# Nanobody variants against a DjlA domain protein

The target was a co-chaperone DjlA N-terminal domain-containing protein from a marine metagenome.

Target sequence: MVKNNQNEIDWIDHYGFILVAYAHMTDWYLADSELQVISEKMEFLLSSSNQPYESDQVAQKLIKVISRYESYKKEGDKMEALFKSCTTLNNEPWFDNLASALLLENLAEIAEADRKIEKTEIQFLKNIADVFGVSPPRI

Starting nanobody, numbered sequentially: EVQLVESGGGQVETGGSLRLSCQASGSILEDLVVAWFRQRPGKEREFVATIGIDGGYTTYGSSVKGRFTISRDNAKSTVYLQMNSLKPEDTAVYYCYAAEGVDDSWGQGTQVTVSS

All structures and binding effects are model predictions, and experiments might show otherwise.

## 1. Binder position 57

The edit p.Tyr57Arg probably left the binder holding the target less tightly than the starting design, which remained the reference. In CDR2, tyrosine had rested against target Leu30, Leu35 and Ile66, whereas arginine only grazed target Tyr29 and Leu30. A charged side chain appeared ill suited to this hydrophobic patch.

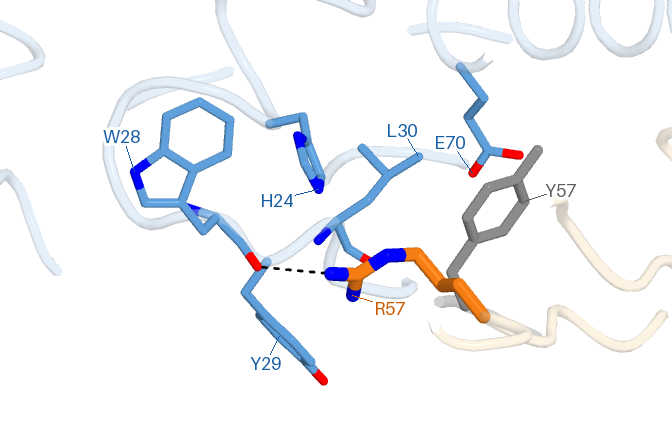
The p.Tyr57Arg site near target Tyr29 and Leu30, with the old binder overlaid on the new pose (old side chain gray, new orange, target blue). Dashes in these pictures mark polar contacts in a single prediction; the text goes by what most predictions agree on, which may be fewer bonds.

## 2. Binder position 53

Introduced into CDR2, p.Ile53Met improved predicted affinity and became the reference. Isoleucine had touched target Glu70. Methionine kept that contact, reached target Ser67 and gained a backbone hydrogen bond to Glu70. Its longer, flexible side chain may have fitted this helix better.

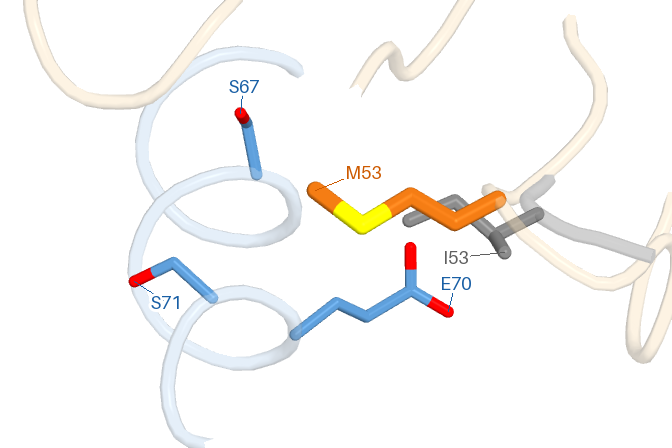
The p.Ile53Met edit with target Ser67, Glu70 and Ser71.

## 3. Binder position 99

In silico, the affinity of p.Ala99Lys fell far below that of the reference, and the edit was discarded. This CDR3 alanine had nestled against target Ile63 and Lys64, with a backbone hydrogen bond to Ser67. Lysine yielded no reliable pose; crowding and a positive charge beside target Lys64 were plausible causes.

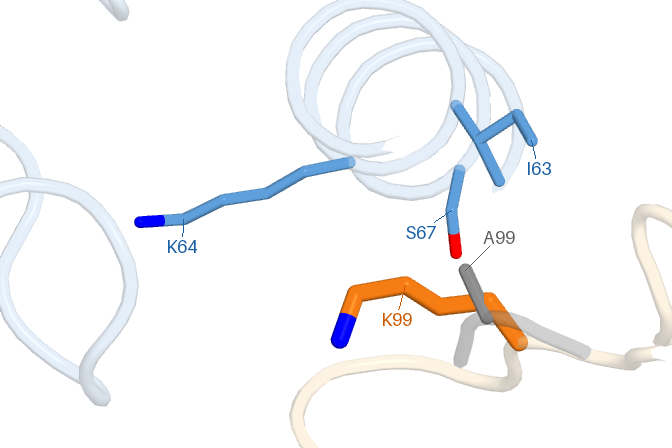
The p.Ala99Lys edit with target Ile63, Lys64 and Ser67.

## 4. Binder positions 59 and 101

Together, p.Thr59Ala and p.Gly101Arg probably left binding about as tight, so the reference stood. In CDR2, alanine lost threonine's hydrogen bond to target Asp32 and most of its contact with Leu35. In CDR3, arginine preserved glycine's backbone hydrogen bond to target Ser67 and added packing and hydrogen bonding with Ser71. Loss and gain may have cancelled.

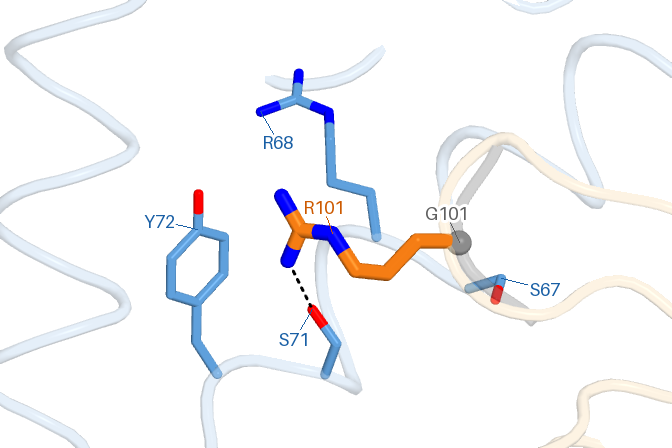
The p.Gly101Arg edit with target Ser67, Arg68 and Ser71.

## 5. Binder position 102

Placed in CDR3, p.Val102Thr conserved predicted affinity and was not adopted. Threonine, similar in shape to valine but polar, lay against target Ile9 as valine had, suggesting that this contact tolerated a hydroxyl group.

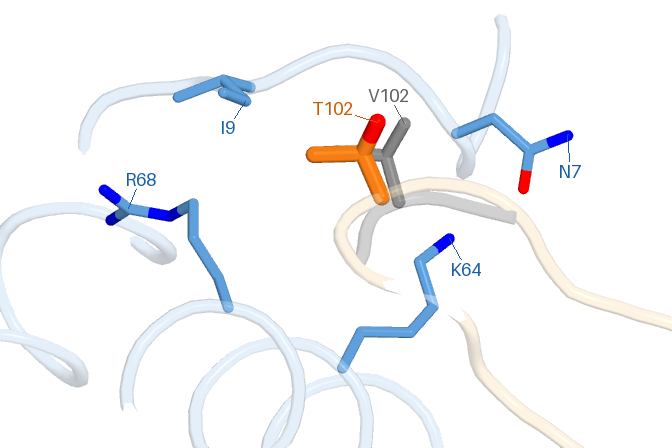
The p.Val102Thr edit with target Asn7 and Ile9.

## 6. Binder positions 33, 97 and 100

Computed affinity declined with p.Val33Ile, p.Tyr97Phe and p.Glu100Arg, and the reference was retained. In CDR1, isoleucine kept valine's contacts with target Ile63, Ile66 and Ser67. In CDR3, phenylalanine added target Lys64 to tyrosine's partners, Gln60 and Ile63, while position 100 still only brushed target Ser67. Binder Ala99 lost contact with target Ile63, hinting at disturbed packing, but no single edit could be blamed.

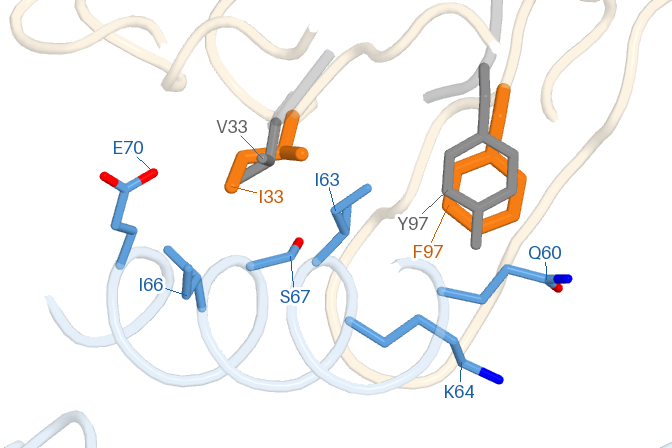
The p.Val33Ile and p.Tyr97Phe edits with target Gln60, Ile63, Lys64, Ile66 and Ser67.

## 7. Binder position 58

The CDR2 edit p.Thr58Asp probably left binding about as tight, and the reference was unchanged. Both side chains scarcely reached target Asp32, perhaps explaining why the added negative charge was tolerated. Binder Phe47 gained contact with target Ile63, without evident benefit.

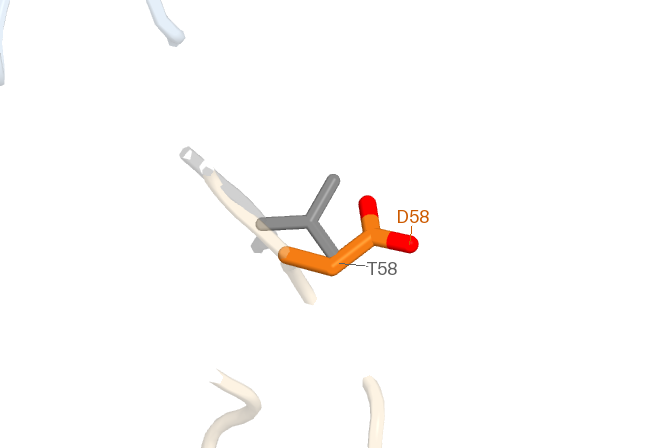
The p.Thr58Asp edit, with no target residue near enough to be drawn.

## 8. Binder position 101

Introduced alone, p.Gly101Leu compromised predicted affinity and was dropped. Leucine leaned on target Arg68 and Ser71 but lost the backbone hydrogen bond to Ser67, although binder Val102 gained one to target Asn7. Since the larger arginine had preserved the Ser67 bond, size alone was an unlikely cause; a branched, nonpolar group may have suited this polar surface poorly.

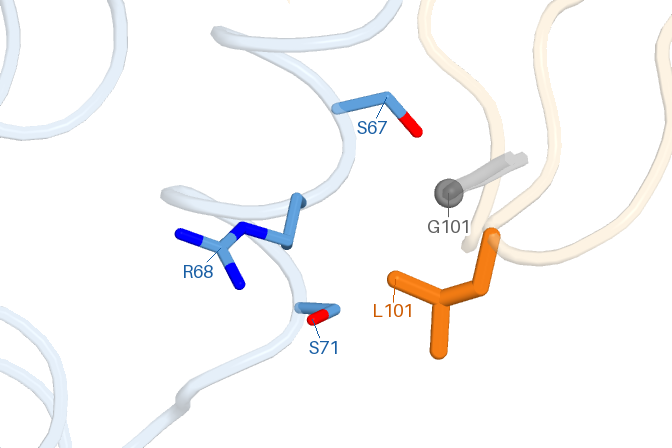
The p.Gly101Leu edit with target Ser67, Arg68 and Ser71.

## 9. Binder positions 97 and 99

In silico, p.Tyr97Trp with p.Ala99Leu reduced affinity sharply, and neither was kept. The original CDR3 residues had together covered target Gln60, Ile63 and Lys64, but the variant had no dependable pose. Enlarging both may have overfilled the space against this helix, though their effects could not be separated.

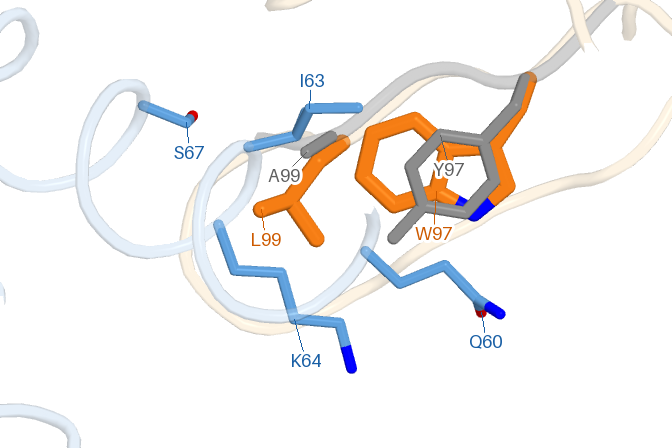
The p.Tyr97Trp and p.Ala99Leu edits laid onto the earlier pose, with target Gln60, Ile63, Lys64 and Ser67.

## 10. Binder positions 57 and 102

Combining p.Tyr57Ile and p.Val102Gln probably tightened binding, and this variant became the reference. Isoleucine retained tyrosine's contacts with target Leu30, Ile66 and Glu70 but gave up Leu35, so the patch apparently did not require an aromatic ring. Glutamine kept valine's contact with target Ile9 and extended to Asn7, while binder Ala99 lost target Ile63. Either edit, or both, could have supplied the gain.

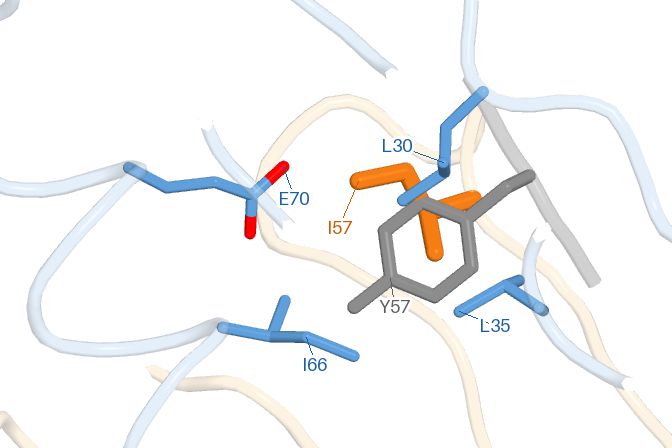
The p.Tyr57Ile edit with target Leu30, Leu35, Ile66 and Glu70.

## 11. Binder position 56

Introduced into CDR2, p.Gly56Arg conserved predicted affinity and did not displace the reference. Neither glycine nor arginine made lasting contact with the target, consistent with a position outside the interface proper.

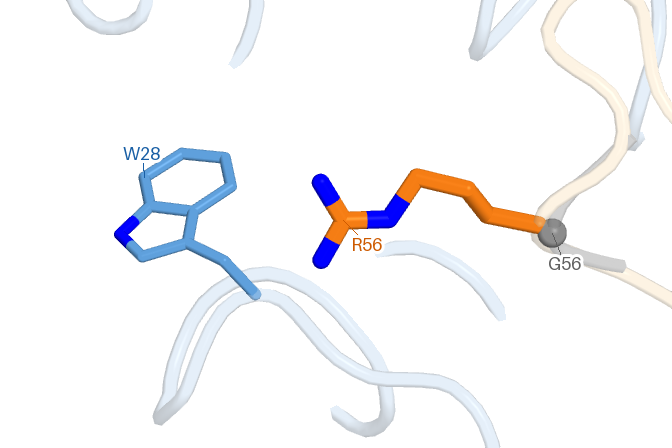
The p.Gly56Arg edit with target Trp28.

## 12. Binder positions 29 and 99

With p.Leu29Phe and p.Ala99Val, computed affinity was on par with the reference, which stood. Binder position 29, in CDR1, made no stable target contact in either form. Valine added packing against target Ile63 and Ser67 to alanine's Lys64 contact, but lost the backbone hydrogen bond to Ser67. Binder Lys65 also gained packing against target Asp32. Position 99 thus seemed to accept modest enlargement.

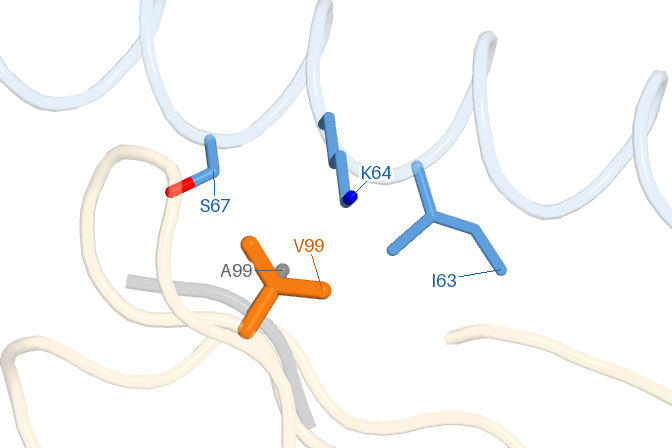
The p.Ala99Val edit with target Ile63, Lys64 and Ser67.

## 13. Binder positions 34, 55 and 56

Together, p.Val34Met, p.Gly55Pro and p.Gly56Arg probably strengthened binding, and all were carried into the reference. Positions 34 (CDR1) and 55 (CDR2) still lacked persistent target contacts, and arginine merely skimmed target Trp28 and Leu30. However, binder Asp54 exchanged an unfavorable charge pairing with target Glu70 for a backbone hydrogen bond, and binder Ala99 regained target Ile63. Proline restricts the backbone and may have reshaped CDR2, but only arginine had been tested alone, without benefit.

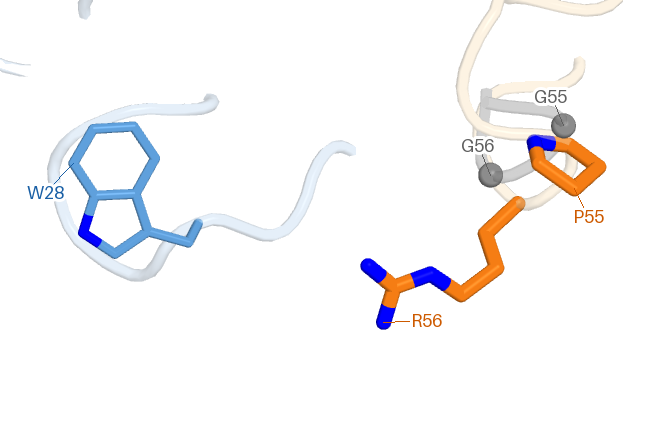
The p.Gly55Pro and p.Gly56Arg edits with target Trp28.

## 14. Binder positions 103 and 104

Introduced into CDR3, p.Asp103Ser and p.Asp104Gln conserved predicted affinity and were not retained. Position 103 remained marginally in touch with target Asn7. Glutamine still lay against target Lys64 and replaced aspartate's salt bridge to it with hydrogen bonds to Gln60 and Lys64, apparently an even exchange.

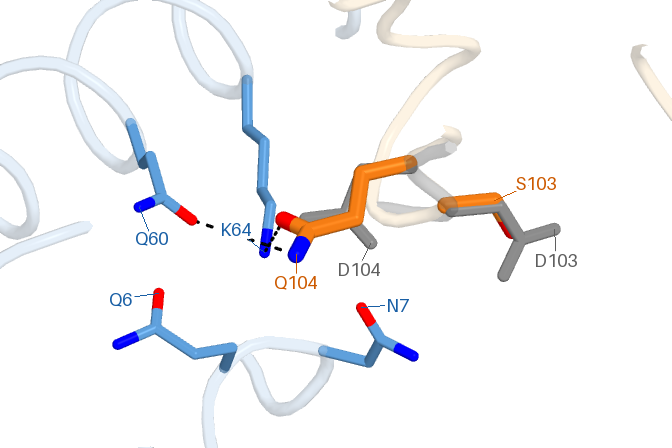
The p.Asp103Ser and p.Asp104Gln edits with target Asn7, Gln60 and Lys64.

## 15. Binder position 100

In silico, the affinity of p.Glu100Lys was on par with the reference, which was kept. Both side chains made only glancing contact with target Ser67, so charge at this CDR3 position seemed to matter little.

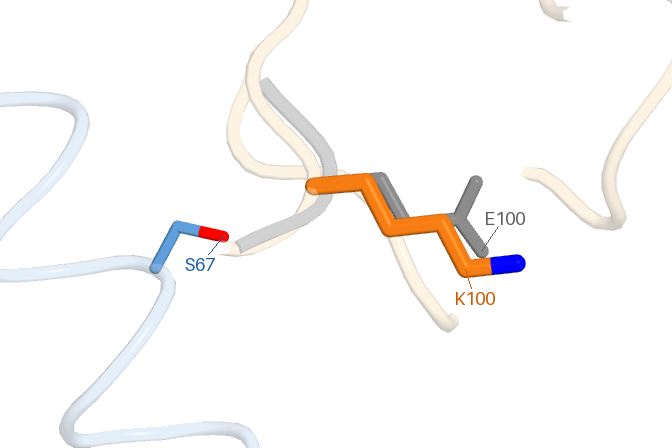
The p.Glu100Lys edit with target Ser67.

## What the predictions favored

The best design carried p.Val34Met, p.Ile53Met, p.Gly55Pro, p.Gly56Arg, p.Tyr57Ile and p.Val102Gln. It had a confidently modelled interface and was predicted to bind far better than the starting nanobody.

Final sequence: EVQLVESGGGQVETGGSLRLSCQASGSILEDLVMAWFRQRPGKEREFVATIGMDPRITTYGSSVKGRFTISRDNAKSTVYLQMNSLKPEDTAVYYCYAAEGQDDSWGQGTQVTVSS

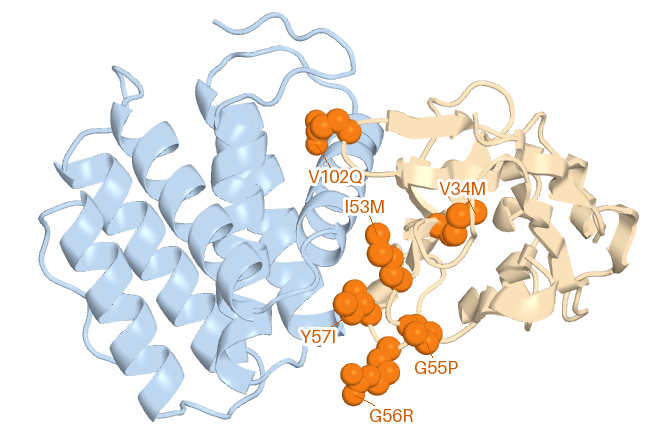
The final complex, with the target pale blue, the binder pale orange and side chains differing from the start as orange spheres.

The predictions favored nonpolar cover of the target helix around Ile63, supplied by binder Val33, Tyr97 and Ala99 and by framework Phe37 and Phe47, with Trp106 against target Gln60. Binder Arg45 and Lys65 formed salt bridges with target Asp56 and Asp32. These framework residues were never varied, so their importance was inferred from contacts alone. Opposite target Lys64, either aspartate or glutamine served at binder position 104.

In CDR2, the models preferred methionine at 53, a hydrophobic residue at 57 against target Leu30, and a loop conformation allowing backbone hydrogen bonds to target Glu70. In CDR3, they favored a small residue at 99 and a position 101 that kept its backbone hydrogen bond to target Ser67, while accepting polar side chains at 102 and either charge at 100. They disfavored arginine at 57, leucine at 101 and, most strongly, lysine at 99 or joint enlargement of 97 and 99.